An arginine stands out on this target, a long, positively charged side chain on a helix otherwise rich in small and greasy residues. The protein is an anti-anti-sigma factor from Streptosporangiales, and the binder is a helical miniprotein of 76 residues.

The target's sequence: MTLLSIAIHPFHGFCLVRLAGDLAGDTREPWARTVDGDLLGSGRSRIVVDAARLGFCDLSGLRALMASQRRAEGMGGALRLIGVQGALARLIVVAQVVDQFPPYSGLAHASSWPRPP

The starting binder: GVTREEVMEVVREEYSGSERAKEELLEAVIERYEAVERALRDPNFAARARLAFGGLGPEEFKRELLRDLVHYLAAL

Predicted structure:
């Protein structure tokens, strides 16, 4: 069993969440504690997740991402993915949720929220 | 496209449930495989699929997609 490493990088206007390891049933609790608890619970609803070092993701992991995304959107923010590859990329395809997780080319693209006039 | 025989081969290889469960999974896999083929007409979906399955020839792509679908649908 591989652990999940979650690193939080707060920026002005959004938070970067960098993942390494596995996002699955047995690592869902660390995800929920950090993202749902610490970030969303403190009102930080503009989230970019960097999955470049994520080695594995299963349906439980995808459900966790989708649940956090719905909550962030309900708070007026968003949860966007960058660096999607491997198991997560395949899962997005077979679950047909590309509309929910559209491709972003990198951090600058994914952290672009509507600009002030 | 896929045939029922192609899909059942993968189901039997990847899934150890009852014969009734395999038949139900077979139908779901066929339906979803055809839905993925239709979705590949969308450029964003195609770009994501290239990241997920890129570098595969047509036959290897089919087998890998079928395997992933069996695992996904069995876990629902």
């Amino acid at each position: 069993m591989t652990l999940l490493s979650i690193a939080i990088h707060p920026f002005h206007g959004f938070c970067l969440v960098r993942l390494a390891g596995d996002l699955a049933g047995d690592t869902r609790e660390p995800w929920a504690r950090t993202v749902d608890g610490d970030l969303l619970g403190s009102g930080r609803s503009r989230i970019v997740v960097d999955a470049a070092r994520l080695g594995f993701c299963d349906l439980s992991g995808l459900r966790a991402l989708m649940a956090s995304q719905r909550r962030a959107e309900g708070m007026g923010g968003a949860l966007r993915l960058i660096g999607v590859q491997g198991a997560l990329a395949r899962l997005i395809v077979v679950a047909q949720v590309v509309d929910q997780f559209p491709p972003y080319s990198g951090l600058a693209h994914a952290s672009s929220w509507p600009r002030p006039p | 496209g896929v045939t029922r025989e192609e899909v059942m081969e993968v189901v039997r290889e990847e899934y150890s449930g009852s014969e009734r469960a395999k038949e139900e999974l077979l139908e779901a896999v066929i339906e979803r495989y055809e839905a993925v083929e239709r979705a590949l007409r969308d450029p964003n979906f195609a770009a994501r699929a290239r990241l997920a399955f890129g570098g595969l020839g047509p036959e290897e792509f089919k087998r890998e997609l079928l395997r992933d679908l069996v695992h996904y649908l069995a876990a629902l």

That arginine is R90. Its helix runs from A89 to A95, followed by a loop carrying Q96, V98 and P103. Residues named this way are the target's unless called the binder's, and every change is in the binder. All structures and outcomes here are computed, and none has been checked by experiment.

What happens with F to W at position 45 and A to Q at position 52? Both sit on the binder's third helix, the phenylalanine against V93, Q96 and V98, the alanine against A89 and R90, with a backbone hydrogen bond to R90. Predicted binding is much weaker, and no reliable placement emerges. Either larger side chain may crowd a close fit.

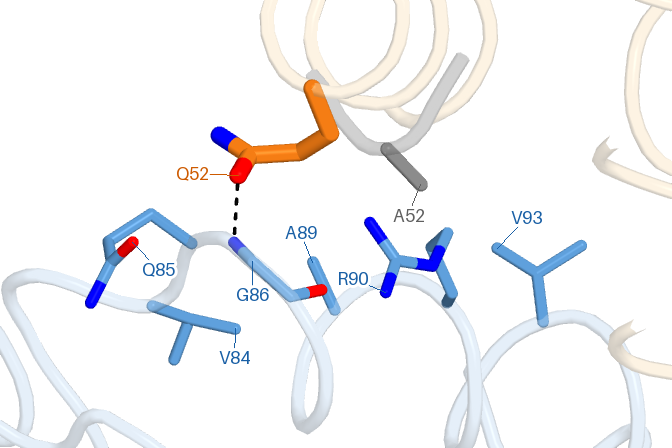
A to Q at position 52 near A89, R90 and V93, with the old side chain gray, the new one orange and target residues blue. In every panel, a dashed line is a polar contact in that particular model; a bond that most other predictions lack is treated as absent in the text.

How about N to Q at position 44 with V to T at position 70? The asparagine rests on P103, and the valine has no lasting target contact. This variant ranks higher and becomes the current lead. Neither new residue holds a steady contact, so the cause is uncertain. The binder's D42 no longer lies close to D99, which may ease repulsion between like charges.

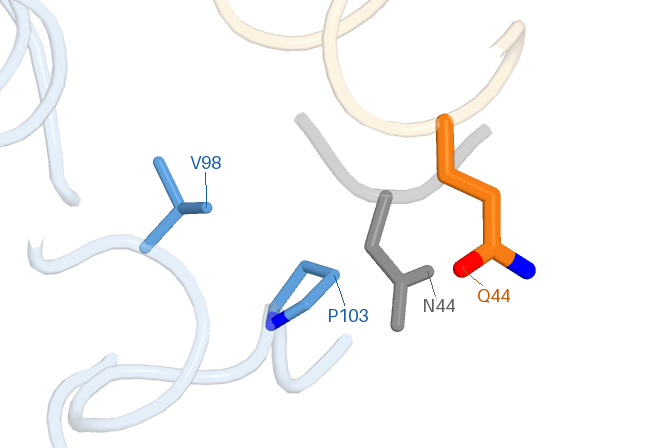
N to Q at position 44, with V98 and P103.

What follows from A to L at position 49 and L to M at position 65? The alanine packs against V93, while the leucine just brushes V94. The pair falls far behind in the prediction. The new leucine still meets V93, the methionine grazes V93 and V94, and the binder's D42 is back near D99. Extra bulk may shift the binder, though neither change is tested alone.

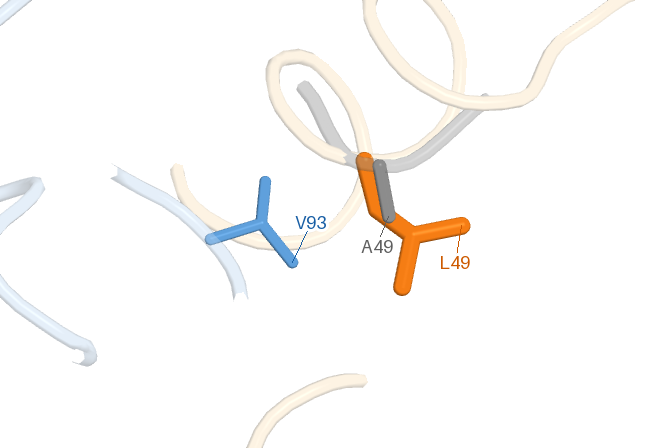
A to L at position 49, beside V93.

Suppose we make F to Q at position 53 and E to Y at position 64? The ring lies on R90 and V93, and the glutamate forms a salt bridge with R90. Predicted binding is greatly reduced, with no dependable arrangement of the complex. Removing both a nonpolar cover and a charge partner probably leaves R90 poorly accommodated.

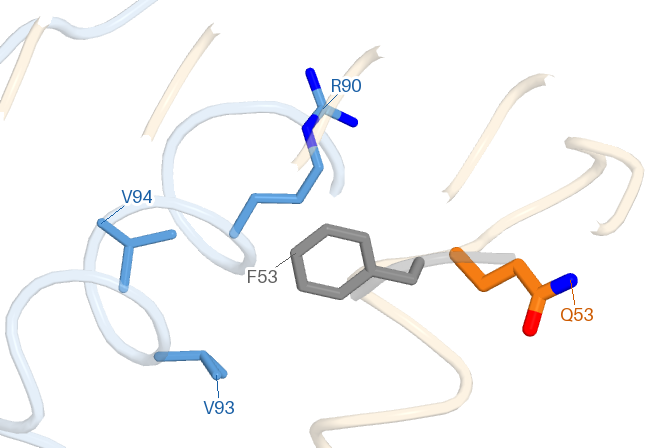
F to Q at position 53, with R90, V93 and V94.

What does E to R at position 34 do? This glutamate, on the second helix, has no steady contact with the target. The variant ranks lower. The arginine makes no lasting contact either, and the binder's F45 picks up Q96, which does not explain the decline. Reversing the charge might affect the binder's own structure.

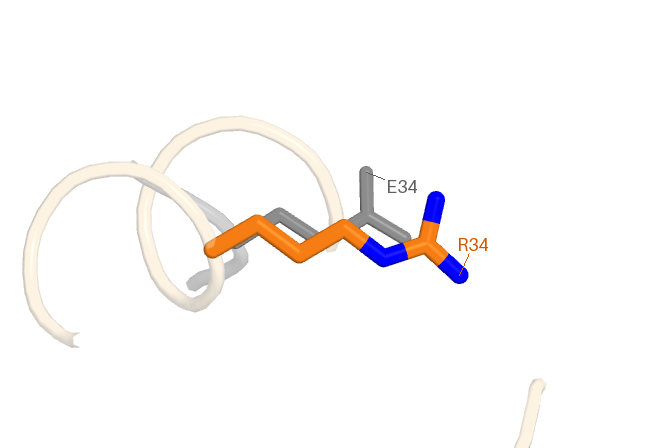
E to R at position 34, with no target residue close enough to draw.

Where do R to K at position 32 and L to I at position 69 take us? The arginine hydrogen-bonds to the backbone of V94, and the leucine packs on its side chain. The variant is predicted to bind more tightly, and both changes pass into the current lead. Lysine keeps the backbone bond and adds one to Q96, isoleucine stays on V94, and the binder's F45 regains Q96. The added bond may help, but the credit cannot be divided.

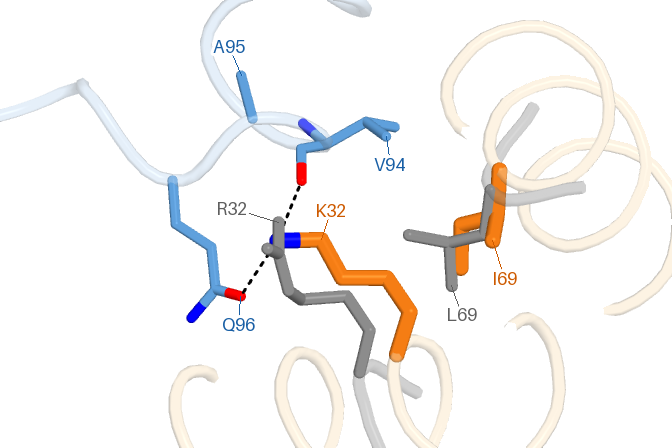
R to K at position 32 and L to I at position 69, around V94, A95 and Q96.

And A to T at position 39 with L to I at position 65? The alanine only skims Q96, as the leucine does V94. Predicted binding is far weaker. Threonine bonds to Q96 and packs on V98, while isoleucine has no steady contact. Meanwhile the binder's K32 and V36 lose Q96, and its F45 loses V93. The new contacts seem to come at the expense of established ones.

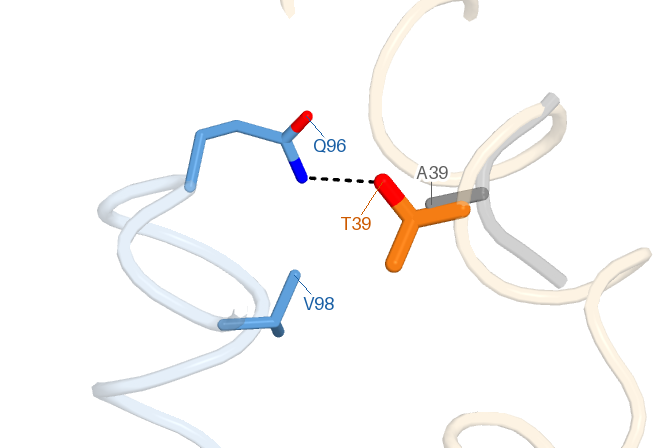
A to T at position 39 near Q96 and V98, with the old binder laid onto the new pose.

What about L to W at position 76? This leucine ends the binder and leans on the target's L59. The variant ranks much lower. Tryptophan keeps L59 and reaches R63 too, so the contacts offer no clear explanation. Touching more of the target does not guarantee a better prediction.

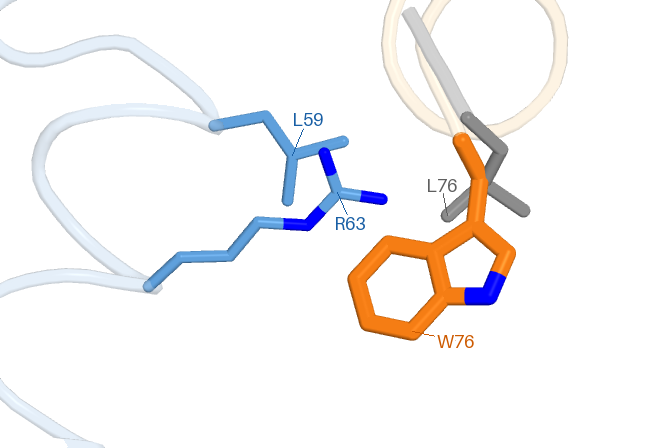
L to W at position 76, with L59 and R63.

How does A to G at position 52 fare? The alanine nestles against A89 and R90, its backbone bonded to R90. Predicted binding drops sharply, and the binder finds no convincing position. Glycine removes the methyl group and tends to loosen helices, so the alanine probably supplies both a snug fit and a steady backbone.

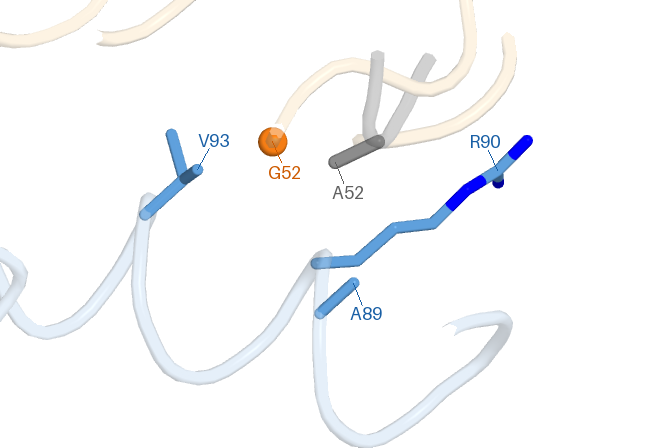
A to G at position 52 near A89, R90 and V93, with the variant laid onto the earlier design's pose.

What comes of R to M at position 48? In the current lead, this arginine lies on V98 and P103 and hydrogen-bonds to the backbone of F101. The variant comes out ahead in the prediction and takes over as the current lead. Methionine gives up the bond but settles among V84, A89, I92, V93, V98 and P103, while the binder's Q44 now packs on V98, P102 and P103. A flexible, uncharged chain apparently suits this greasy hollow better than a charged one.

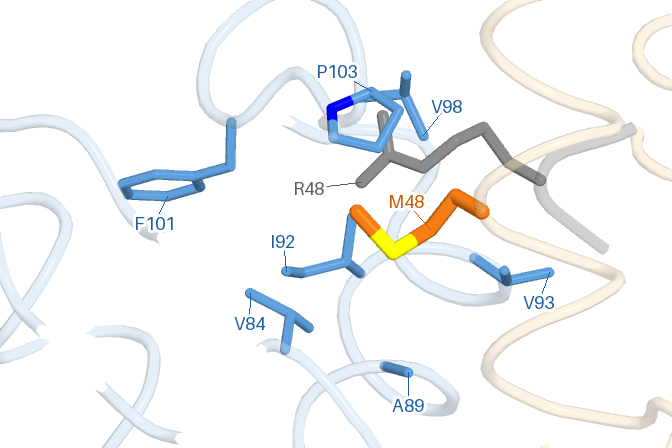
R to M at position 48, among V84, A89, I92, V93, V98, F101 and P103.

What if we pair V to F at position 36 with F to L at position 53? The valine touches Q96, and the existing ring covers R90 and V93. This variant is predicted to bind much more weakly. The new ring at 36 meets V93 instead of Q96, the leucine has no stable contact, and the binder's K32 loses its bond to Q96. The binder appears to shift, and either change could be responsible.

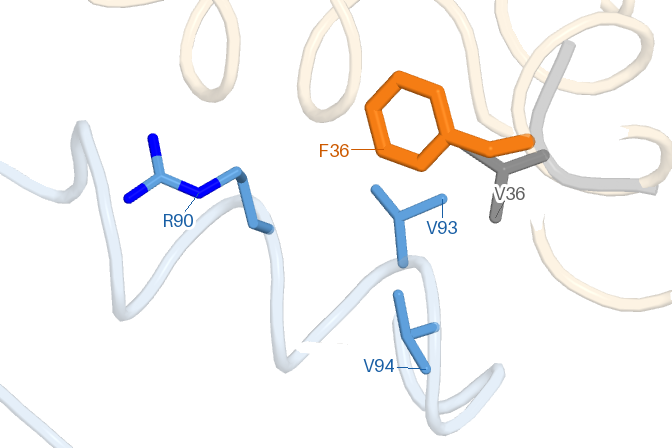
V to F at position 36 near R90, V93 and V94, with the old binder laid onto the new pose.

How do A to G at position 39 and L to V at position 51 compare? The alanine grazes Q96, and the leucine lightly touches V84, Q85, G86, A89 and P103. Predicted binding is essentially unchanged, so the current lead stays. Glycine has no steady contact, and valine packs on Q85. Both positions probably lie at the margin, where smaller residues are tolerated.

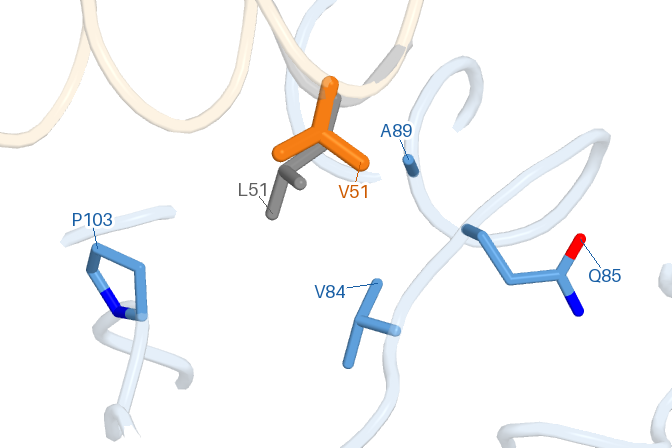
L to V at position 51, with V84, Q85, A89 and P103.

What is the effect of K to L at position 32 and Q to N at position 44? The lysine bonds to Q96 and the V94 backbone, and the glutamine rests on V98, P102 and P103. The variant ranks about level and is not kept. Leucine packs on Q96, asparagine retains only P103, and the binder's A47 also meets that proline. Packing may compensate for the lost hydrogen bonds, which cautions against treating them as essential.

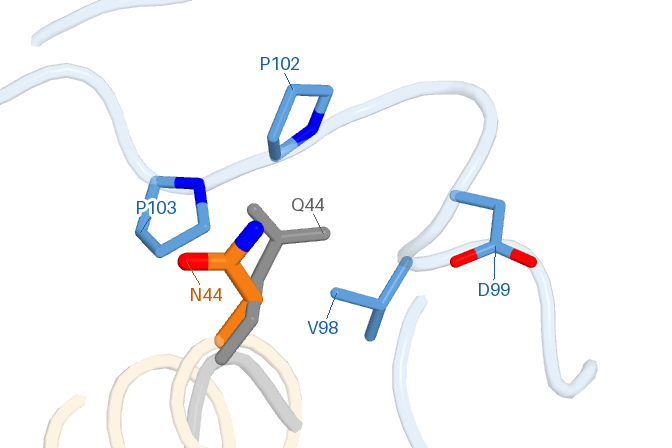
Q to N at position 44, with V98, D99, P102 and P103.

And if the change is A to G at position 35? This alanine makes only glancing contact with Q96. The prediction hardly moves, and the current lead stands. Glycine still grazes Q96, while the binder's K32 loses its bond to that residue, again suggesting that the bond is dispensable.

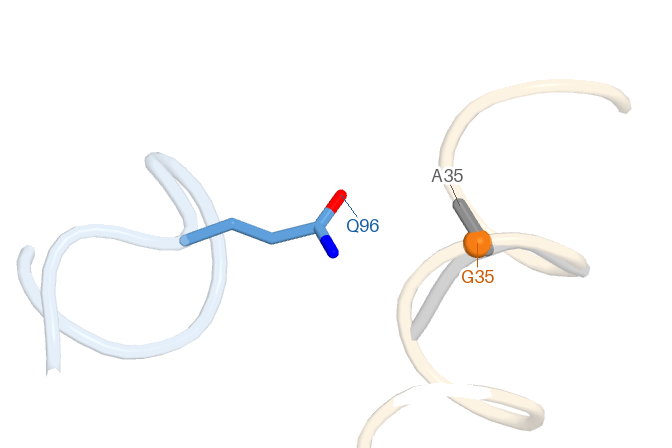
A to G at position 35, beside Q96.

What should we expect from E to Q at position 64? The glutamate forms a salt bridge with R90. Predicted binding is about the same, and the change is not carried forward. Glutamine packs on R90 without the charge, and the backbone bond from the binder's A52 is lost. The binder's D68 still pairs with R90, which may be enough.

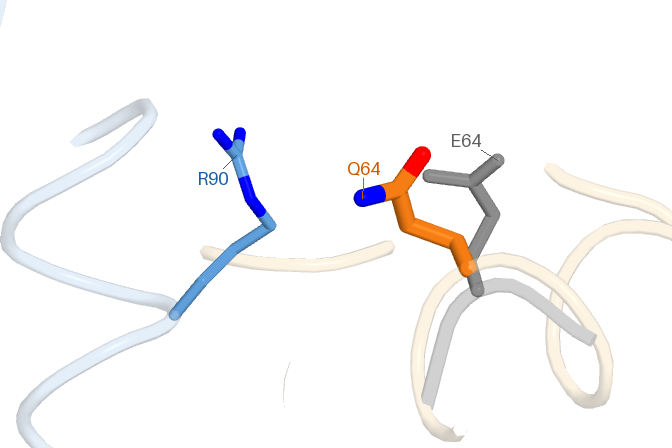
E to Q at position 64, beside R90.

How about F to H at position 45 with A to L at position 75? The phenylalanine spans V93, Q96 and V98, and the alanine just reaches the target's L59. Predicted binding is reduced. Histidine keeps only V98, leucine makes no steady contact, and the binder's Q44 slips off the loop. A smaller, more polar ring probably covers this patch less well, although the second change may contribute.

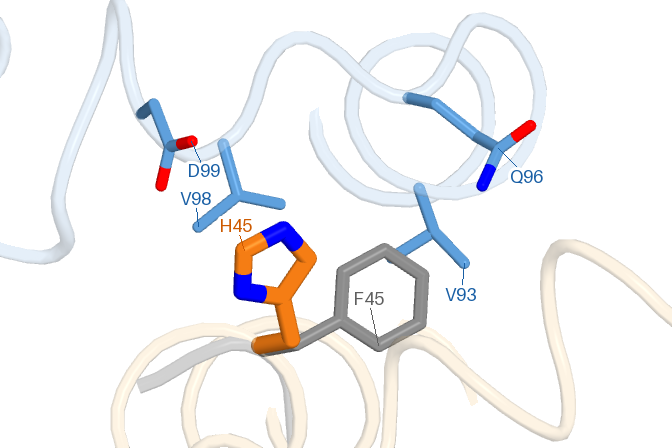
F to H at position 45, with V93, Q96, V98 and D99.

Where do we land with M to Y at position 48 and A to Q at position 52? The methionine fills the hollow around I92, and the alanine sits against A89 and R90. The variant comes out far behind in the prediction. Tyrosine bonds to the F101 backbone and glutamine to the G86 backbone, but positions 48 and 53 both lose V93. The larger residues may hold the binder off the target's helix despite their new bonds.

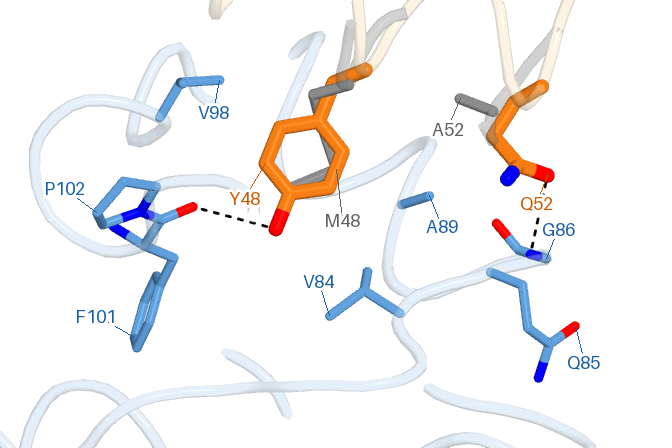
M to Y at position 48 and A to Q at position 52, near V84, G86, A89, V98 and F101.

What of M to I at position 48 with D to S at position 68? The methionine reaches across the hollow from V84 to P103, and the aspartate packs against R90 and forms a salt bridge with it. Predicted binding is weaker. Isoleucine retains only I92, V93 and V98, and serine merely brushes R90 and V94. Shorter reach and the lost charge pair are both plausible causes.

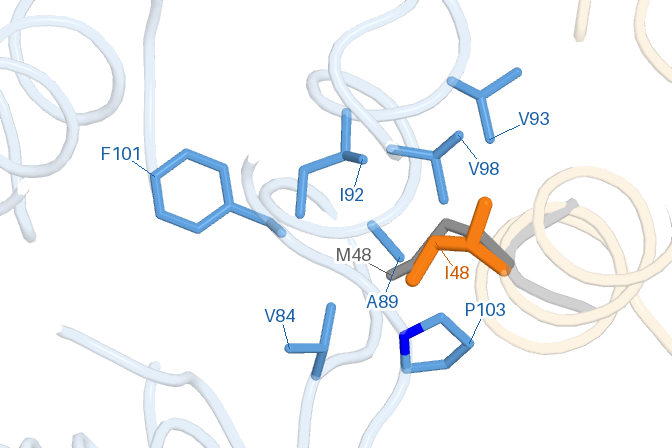
M to I at position 48, among V84, A89, I92, V93, V98 and P103.

The best design is therefore the one that gained methionine at position 48, carrying the binder's K32, Q44, M48, I69 and T70. It ranks far above the start, with a confidently predicted interface.

Its sequence: GVTREEVMEVVREEYSGSERAKEELLEAVIEKYEAVERALRDPQFAAMARLAFGGLGPEEFKRELLRDITHYLAAL

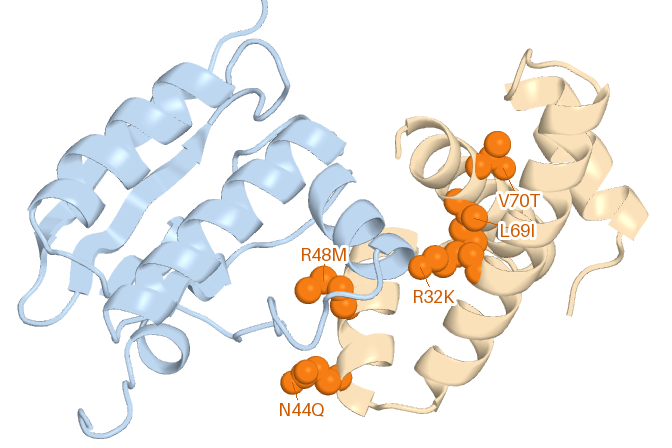
The whole final complex, with the target pale blue, the binder pale orange and side chains that differ from the start as orange spheres.

So what does this target want? The predictions favor nonpolar packing, led by a long, flexible, uncharged side chain at binder position 48 in the hollow around I92, and alanine at 52 against A89 and R90. They also favor keeping phenylalanines at 45 and 53 over V93 and an acid at 68 beside R90, though these are only changed in pairs. Position 64 can do without its charge. The binder's I69 and Y72 cover V94, while its K32, V36 and Q44 line the neighbouring loop, where polar contacts appear negotiable.

The predictions count against glycine at 52, tryptophan at 76 and arginine at 34. With less certainty about the individual changes, they also discourage extra bulk at 36, 39, 49 and 52, and replacing the leucine at 65. Above all, they favor a close fit along the target's helix over new hydrogen bonds that come at its expense.